A minibinder against a resolvase helix-turn-helix protein

The starting design is a 93-residue minibinder that lays its third and fourth helices against a resolvase HTH domain-containing protein from a marine sediment metagenome. Every structure and binding effect described here is computed, and none has been measured.

Target sequence: MTTKDYKKAESNTHLKKLCDVGLTRKKIAEAFGVSLSSIQGWLRASRPCPYWTKIASDGILRRMGGLKQSTLLIRCPREQEETISKVATGLGAIVTVIKI

Starting binder: SAKEEFLSLMSEATKALKKFLKSNKSSKALKKEFEKKSKAIYDFLKARGLEEEAEGLKELVEEILDDPDEDDKEQMGAFKAFLFHLISSVASQ

The predicted pose of the binder on its target:
Amino acid sequence: MTTKDYKKAESNTHLKKLCDVGLTRKKIAEAFGVSLSSIQGWLRASRPCPYWTKIASDGILRRMGGLKQSTLLIRCPREQEETISKVATGLGAIVTVIKI
Amino acid sequence: SAKEEFLSLMSEATKALKKFLKSNKSSKALKKEFEKKSKAIYDFLKARGLEEEAEGLKELVEEILDDPDEDDKEQMGAFKAFLFHLISSVASQ
């Protein structure tokens, strides 16, 4: 039986990265909407990863990165200081004003 | 808003896939409808410079269409999850 070739990811490192950031194999399967067996096969490299799994993994990491904290340094006109501070605080940031 | 448009396209394609899978992949009309709705998402993504995302969608859709023995639940799950994970890319446009 001939199977059509589909584009593959270059490796399974995108899945290993999901494990490294703390997702269990079961949680990865839930996030991809696939069986645990599919995730395990890809992680053991018994089958090449489909390309779409790389793209899905990037999306998962982007969402997880959006939940991590960042530190921003903002230079703004003095008259915008209060407005920018209020918006950032409303979005959940801790704002520190540095006077130089 | 781009996010609202994407969510609408997502809903339409998901409904089309559900109908196609429920027909045991035997309806040419439902297949064409799924292909049409998926292409609309593909074109949406390409128009916004999300080329890798569009290619990923194309490959996943081709796997669904060409794999008659694959578990319908897994195909539906993968399709919905894939699109869900693109929302942040679209929203950041």
């Amino acid at each position: 039986m001939t199977t059509k070739d589909y584009k593959k990811a270059e490796s399974n490192t995108h899945l290993k990265k999901l494990c490294d950031v703390g997702l269990t194999r079961k949680k990865i399967a839930e996030a991809f909407g696939v069986s645990l067996s599919s995730i395990q096969g890809w992680l053991r490299a018994s089958r090449p990863c489909p390309y779409w799994t790389k793209i899905a993994s990037d999306g998962i990491l982007r969402r997880m990165g959006g939940l991590k904290q960042s530190t921003l340094l903002i230079r703004c006109p003095r008259e915008q200081e209060e407005t920018i501070s209020k918006v950032a605080t409303g979005l959940g940031a801790i704002v520190t004003v540095i006077k130089i | 808003s781009a996010k609202e448009e994407f969510l609408s396209l997502m809903s339409e394609a998901t409904k089309a896939l559900k109908k196609f899978l429920k027909s045991n992949k035997s309806s040419k009309a439902l297949k064409k409808e799924f292909e049409k709705k998926s292409k609309a998402i593909y074109d949406f993504l390409k128009a916004r410079g999300l080329e890798e995302e569009a290619e990923g969608l194309k490959e996943l859709v081709e796997e669904i269409l060409d794999d008659p023995d694959e578990d319908d639940k897994e195909q539906m799950g993968a399709f919905k999850a894939f699109l869900f994970h693109l929302i942040s890319s679209v929203a950041s446009q």

On the binder's helix 3, Glu59 hydrogen-bonds to the backbone of target Lys7, while Leu60 rests against target Trp52 and Glu63 hydrogen-bonds to it. On helix 4, Ala81 meets target Phe32, Phe82 lies against target Trp52 and Ile55, and His85 hydrogen-bonds to the backbone of target Ala31.

Each step mutates the template, meaning the best design so far. Target residues are always labelled as such, and all others belong to the binder.

Step 1 makes Leu60→Phe and Phe84→Gln, and binding is expected to decrease relative to the template. Phe60 still meets target Trp52, but Gln84 gives up the contact that phenylalanine makes with target Arg63. That loss may matter, or the larger ring at 60 may fit less well.

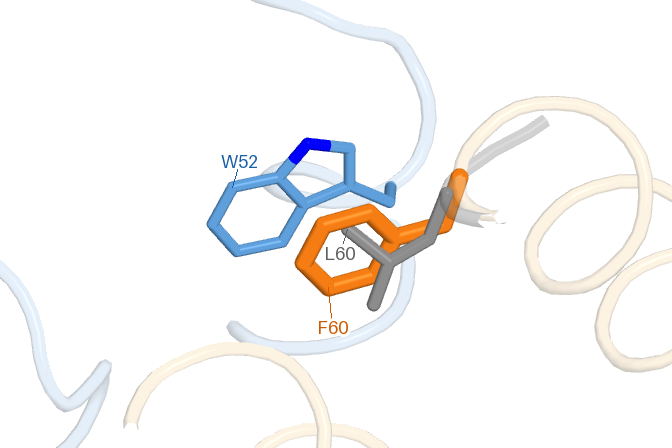
Leu60→Phe beside target Trp52, with the old side chain gray, the new one orange and the target blue. Each close-up shows one of several predicted models, with close polar atoms joined by dashes; the text counts only contacts that most of the models share.

In step 2, the Glu55→Met and Leu86→Tyr variant seems, by prediction, to bind far less strongly than the template. Glu55 originally leans on target Tyr51, and Leu86 only grazes target Ile55. The variant has no reliable placement on the target, so its new contacts are unknown.

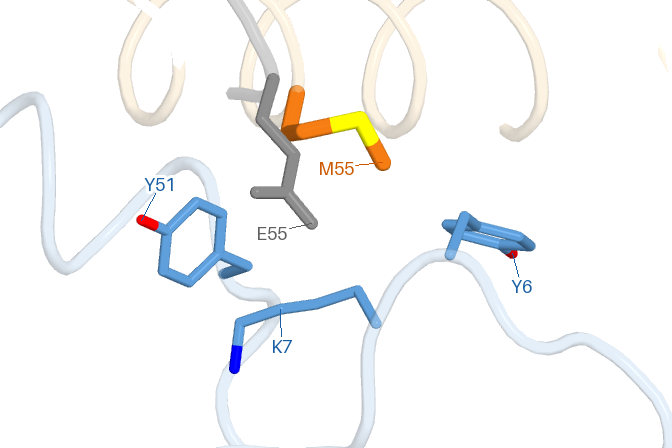
Glu55→Met with target Tyr6, Lys7 and Tyr51.

Should the binder carry Glu53→Met and Gly77→Leu, as in step 3, its predicted affinity falls sharply. Glu53 only skims target Ile55 and Arg62, as Gly77 does target Phe32 and Gly33. Such light contacts do not explain why the variant fails to dock convincingly.

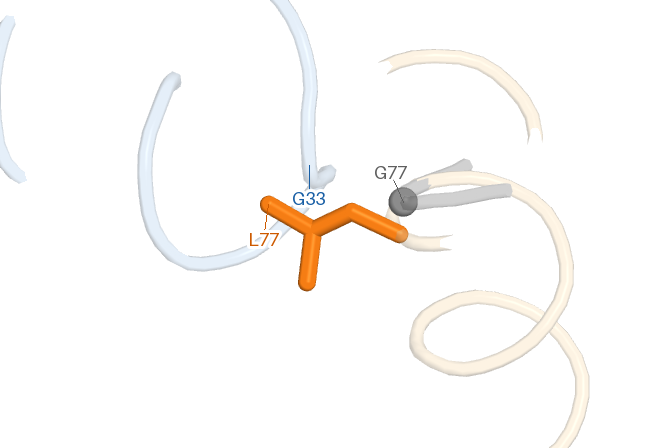
Gly77→Leu beside target Gly33.

Given Glu53→Val, Glu63→Leu and Leu86→Phe in step 4, modelled binding drops steeply, leaving the complex uncertain. Leucine cannot reproduce the hydrogen bond from Glu63 to target Trp52. That is a plausible cost, though the other two mutations, both near target Ile55, could also contribute.

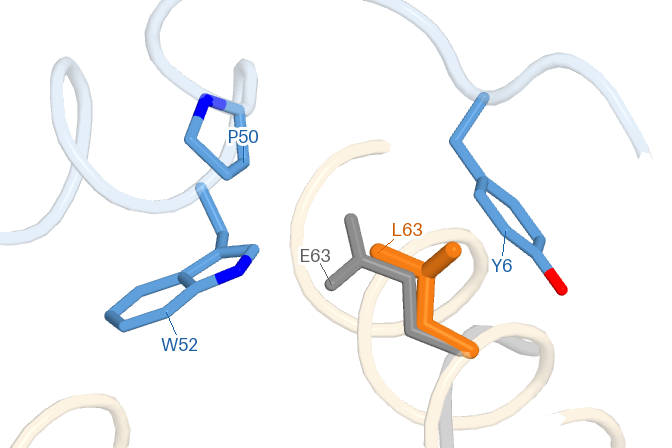
Glu63→Leu overlaid on the template's pose, with target Tyr6, Pro50 and Trp52.

After Glu52→Trp, Phe82→Ile and His85→Tyr in step 5, computed affinity is much lower, and no dependable arrangement emerges. Replacing Glu52 removes a negative charge near target Asp58, but any benefit is apparently outweighed. Isoleucine may cover target Trp52 and Ile55 less well than a flat ring, and tyrosine may be unable to keep histidine's hydrogen bond to target Ala31.

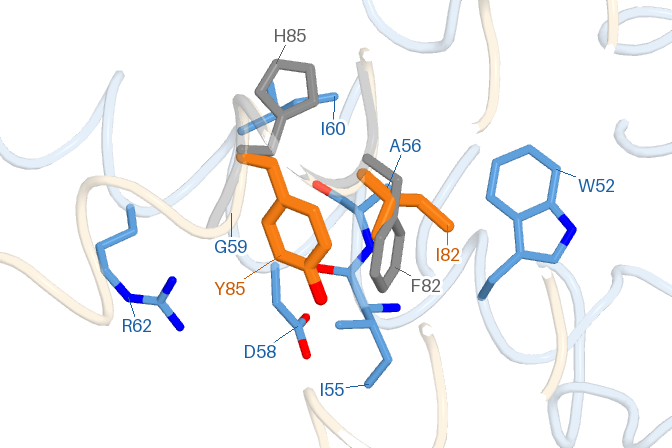
His85→Tyr and Phe82→Ile overlaid on the template's pose, with target Trp52, Ile55, Gly59 and Ile60.

Once step 6 introduces Glu59→Ala, Ala81→Gly and Ser89→Trp, binding is expected to decrease greatly. The mutations remove the groups that hydrogen-bond to target Lys7 and Arg62, along with the methyl touching target Phe32. Glycine may also loosen the helix, but without a trustworthy structure these remain guesses.

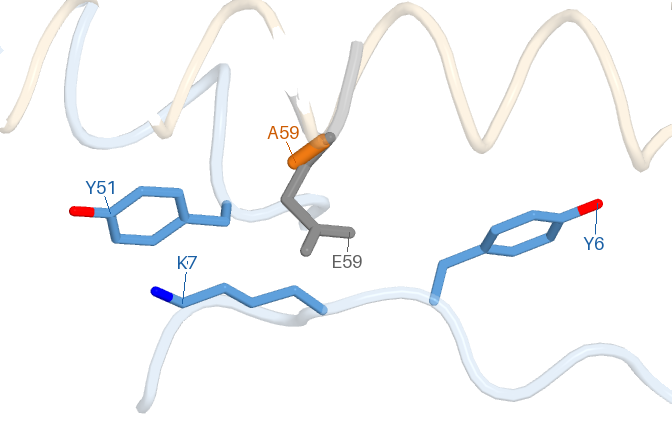
Glu59→Ala with target Tyr6, Lys7 and Tyr51.

Step 7 pairs Leu60→Val with Gly77→Ser, and the variant appears in the prediction to bind far more weakly, with no settled position. Valine is shorter than leucine and less suited to a helix, so it may fail to reach target Trp52. What serine does near target Gly33 is unclear.

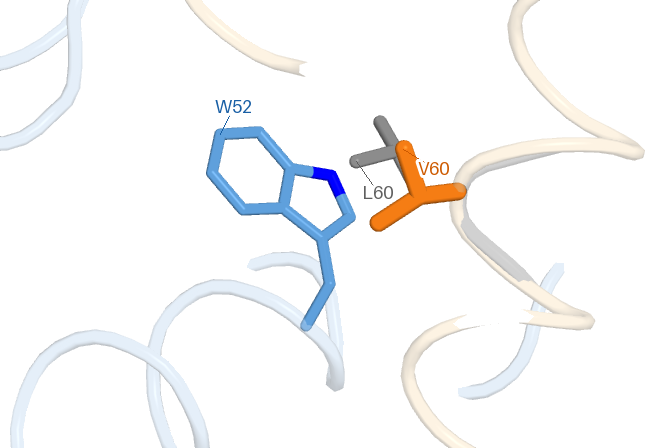
Leu60→Val overlaid on the template's pose, beside target Trp52.

If the binder takes Ala81→Asn and Ser88→Glu, as in step 8, its predicted affinity rises. Where alanine simply touches target Phe32, Asn81 nestles against target Ala31, Phe32 and Gly33 and hydrogen-bonds to the backbone of target Glu30 and Ala31. A target helix ends here, and helix ends expose carbonyls that an amide can satisfy.

Glu88 turns serine's glancing contact into a firmer one with the positively charged target Arg63, and Phe82 now also reaches target Ala56. Either mutation could account for the gain, and both enter the template.

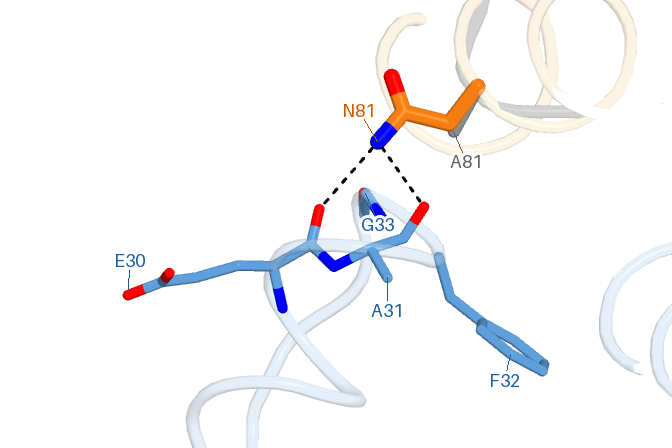
Ala81→Asn with target Glu30, Ala31, Phe32 and Gly33.

Given Glu62→Tyr, Glu74→Tyr and His85→Trp in step 9, modelled binding rises. Tyr62 lies against target Tyr6, which the template's glutamate hardly reaches. Tyr74 gives up hydrogen bonds to target Ser35 and Ser38 but covers target Val34 and Ser35. Trp85, which like histidine has a ring NH, keeps the bond to the backbone of target Ala31 and the contacts with target Gly59 and Ile60, while extending to target Arg63.

The broader aromatic surfaces may outweigh the losses, which include Asn81's contact with target Gly33 and Glu88's with target Arg63. All three mutations join the template.

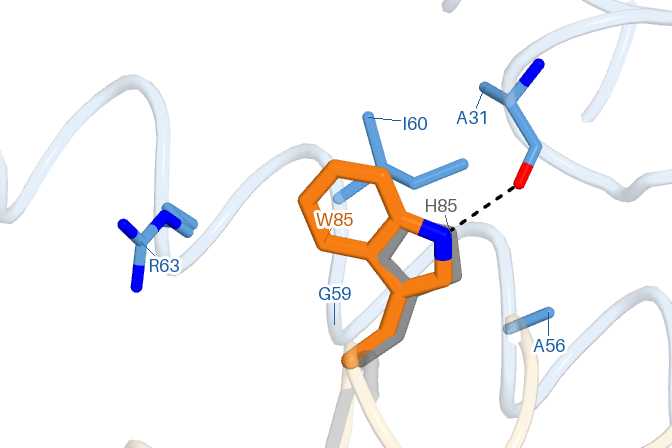
His85→Trp with target Ala31, Ala56, Gly59, Ile60 and Arg63.

After Lys58→Ala and Ser89→Ala in step 10, computed affinity is about the same, so the template stays. Lys58 has no stable contact to lose, and Ala89 forfeits serine's hydrogen bond to target Arg62, suggesting that bond is dispensable. Meanwhile, Glu59 shifts its hydrogen bonding from the backbone of target Lys7 to that of target Tyr51 and Trp52.

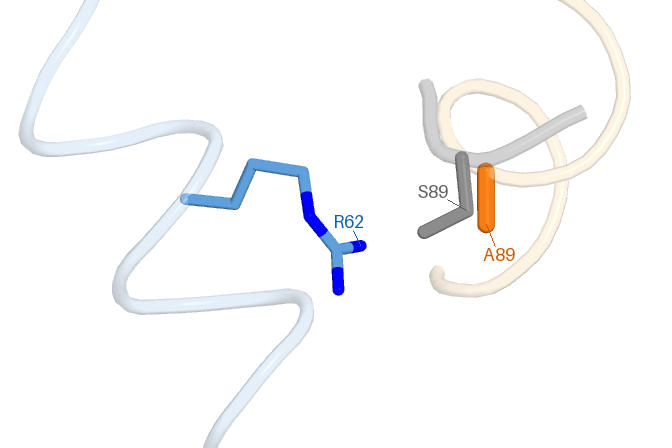
Ser89→Ala beside target Arg62.

With Lys58→Ala and Phe84→Glu in step 11, binding is expected to stay level, and neither is kept. Phe84 only brushes target Arg63 in this template. Glu84 forms a hydrogen bond to it through its own backbone, and Glu88 regains contact with it, but these additions bring no clear advantage.

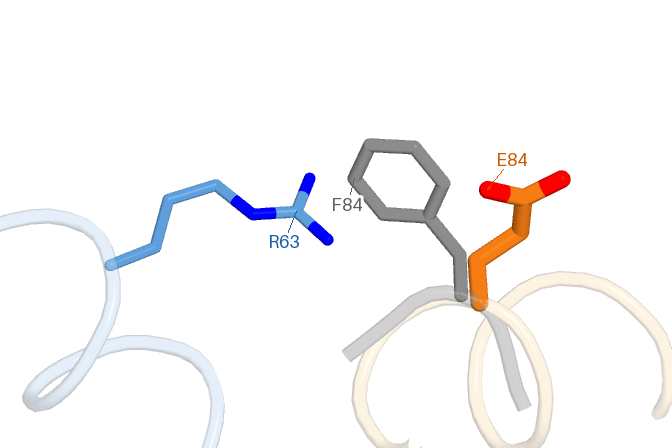
Phe84→Glu beside target Arg63.

The Glu52→Trp and Glu59→Val variant of step 12 seems, as modelled, to bind far less strongly and cannot be placed reliably. Valine cannot supply Glu59's hydrogen bond to target Lys7. Tryptophan might also be too bulky where Glu52 just skirts target Tyr51 and Ile55.

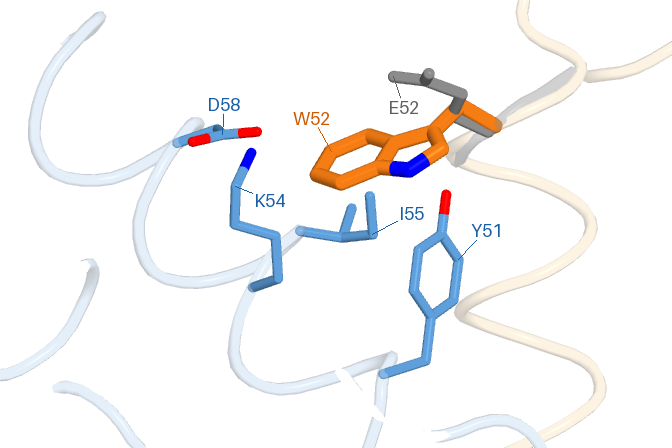
Glu52→Trp overlaid on the template's pose, with target Tyr51, Lys54, Ile55 and Asp58.

Should the binder carry Glu52→Asp, Gly77→Arg and Ala78→Arg, as in step 13, its predicted affinity holds steady. Asp52 remains peripheral. Arg78 loses alanine's backbone hydrogen bond with target Gly33 and its snug fit against target Trp52, and Tyr74 leaves target Ser35. Perhaps in compensation, Arg77 settles against target Gly33, while Glu88 and Ser89 close in on target Arg62. The template is unchanged.

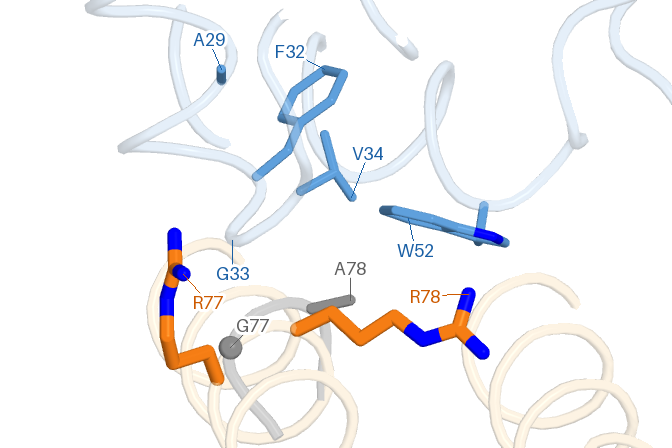
Ala78→Arg and Gly77→Arg with target Phe32, Gly33, Val34 and Trp52.

Given Glu55→Asn, Glu59→Phe and Asn81→Thr in step 14, modelled binding drops sharply, and no credible complex forms. Glu55 has little contact to lose here. Phenylalanine, however, removes the carboxylate that engages target Lys7, and threonine may be too short to bond with the backbone of target Glu30 and Ala31.

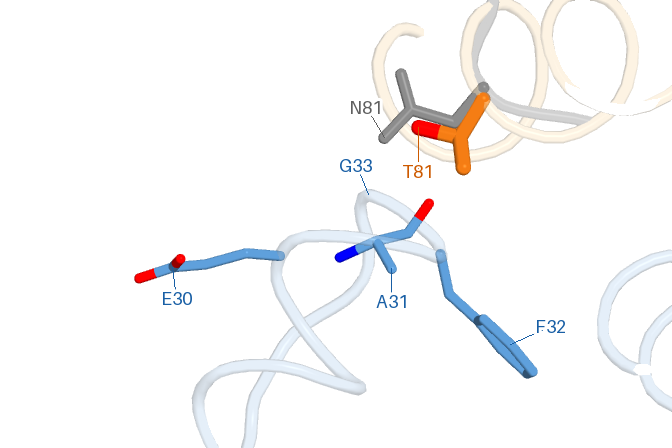
Asn81→Thr overlaid on the template's pose, with target Glu30 through Gly33.

After Glu53→Tyr, Tyr74→Asn and Asn81→Ile in step 15, computed affinity is far lower and the docking is unresolved. Isoleucine has no amide to offer the target backbone, and Asn74 lacks the ring that covers target Val34 and Ser35. Either loss could matter, as could the added bulk at 53.

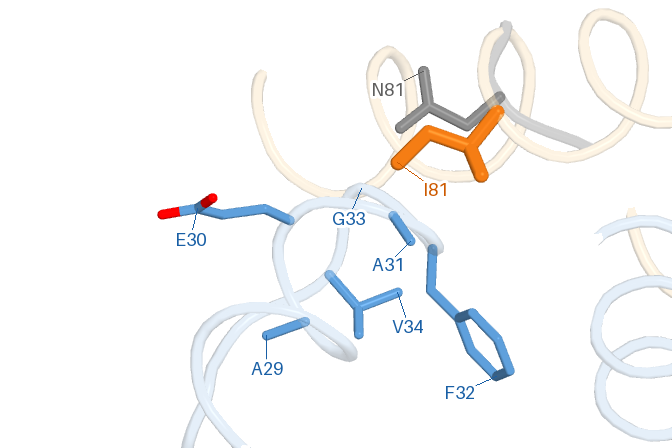
Asn81→Ile overlaid on the template's pose, with target Ala29 through Val34.

Once step 16 brings in Glu53→Asp and Leu86→Glu, binding is expected to decrease greatly. Asp53 actually sits more firmly against target Ile55, and Glu86 grazes that residue just as leucine does, so the contacts offer no explanation. Possibly a charge at 86 disturbs the binder's own hydrophobic packing.

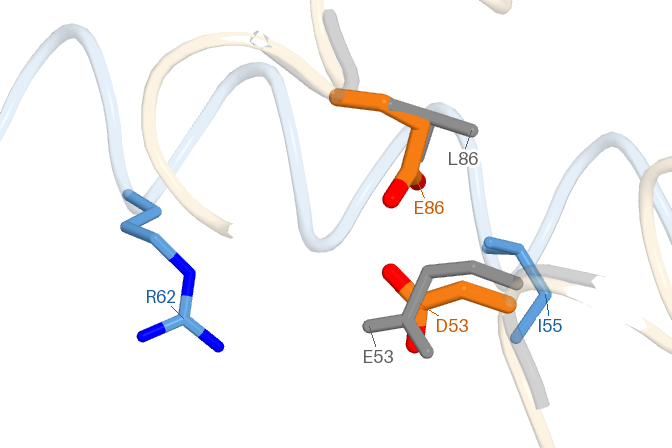
Glu53→Asp and Leu86→Glu with target Ile55 and Arg62.

Step 17 combines Gly56→Asp, Glu59→Arg and Ala78→Val, and the prediction suggests much weaker binding with no well-defined complex. Aspartate adds bulk and charge where glycine lies near target Tyr51, Trp52 and Ile55, while arginine reverses the charge beside target Lys7. These seem likelier causes than valine, since position 78 accepts a larger residue in step 13.

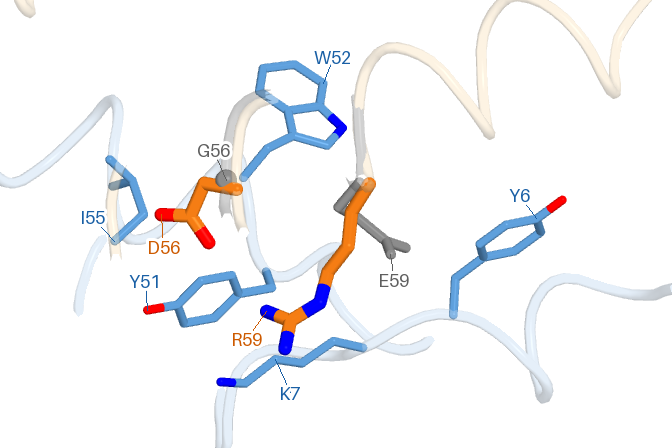
Glu59→Arg and Gly56→Asp overlaid on the template's pose, with target Lys7, Tyr51, Trp52 and Ile55.

If the binder takes Tyr62→Asp and Glu63→Gln, as in step 18, its predicted affinity stays about level, and the template is retained. Asp62 and Asp66 lose touch with target Tyr6, but Gln63 preserves the hydrogen bond to target Trp52, which apparently needs no charge. Glu59 again moves from target Lys7 to the backbone of target Tyr51 and Trp52, perhaps offsetting the losses.

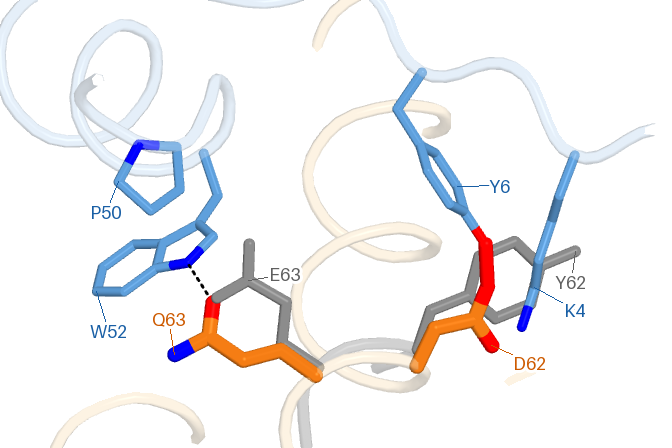
Glu63→Gln and Tyr62→Asp with target Lys4, Tyr6, Pro50 and Trp52.

The best design overall is the template from step 9, which carries Glu62→Tyr, Glu74→Tyr, Ala81→Asn, His85→Trp and Ser88→Glu. It is predicted to bind far better than the starting design, with a confidently modelled interface.

Final binder: SAKEEFLSLMSEATKALKKFLKSNKSSKALKKEFEKKSKAIYDFLKARGLEEEAEGLKELVYEILDDPDEDDKYQMGAFKNFLFWLIESVASQ

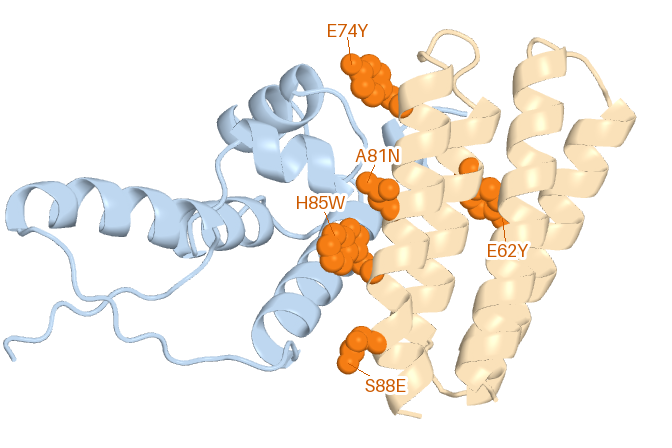
The whole final complex, with the target pale blue, the binder pale orange and the mutated side chains as orange spheres.

Against this target, the predictions favor hydrogen bonds to exposed backbone combined with aromatic packing. On helix 4, that means asparagine at 81 and tryptophan at 85 engaging the helix end around target Ala31, Phe82 against target Trp52 and Ile55, and tyrosine at 74 over target Val34. On helix 3, they favor glutamate at 59 for backbone bonding, with leucine at 60 and a hydrogen-bond acceptor at 63 to meet target Trp52. Tyrosine at 62 fits against target Tyr6 but appears replaceable, and positions 58 and 89 accept alanine.

The predictions argue against replacing Glu59, Leu60 or Asn81. They also suggest leaving Glu53 and Leu86 alone despite their faint contacts, because every variant that alters either fares far worse. Since all the mutations come in combinations, these preferences are patterns across variants, and none is established for a single residue.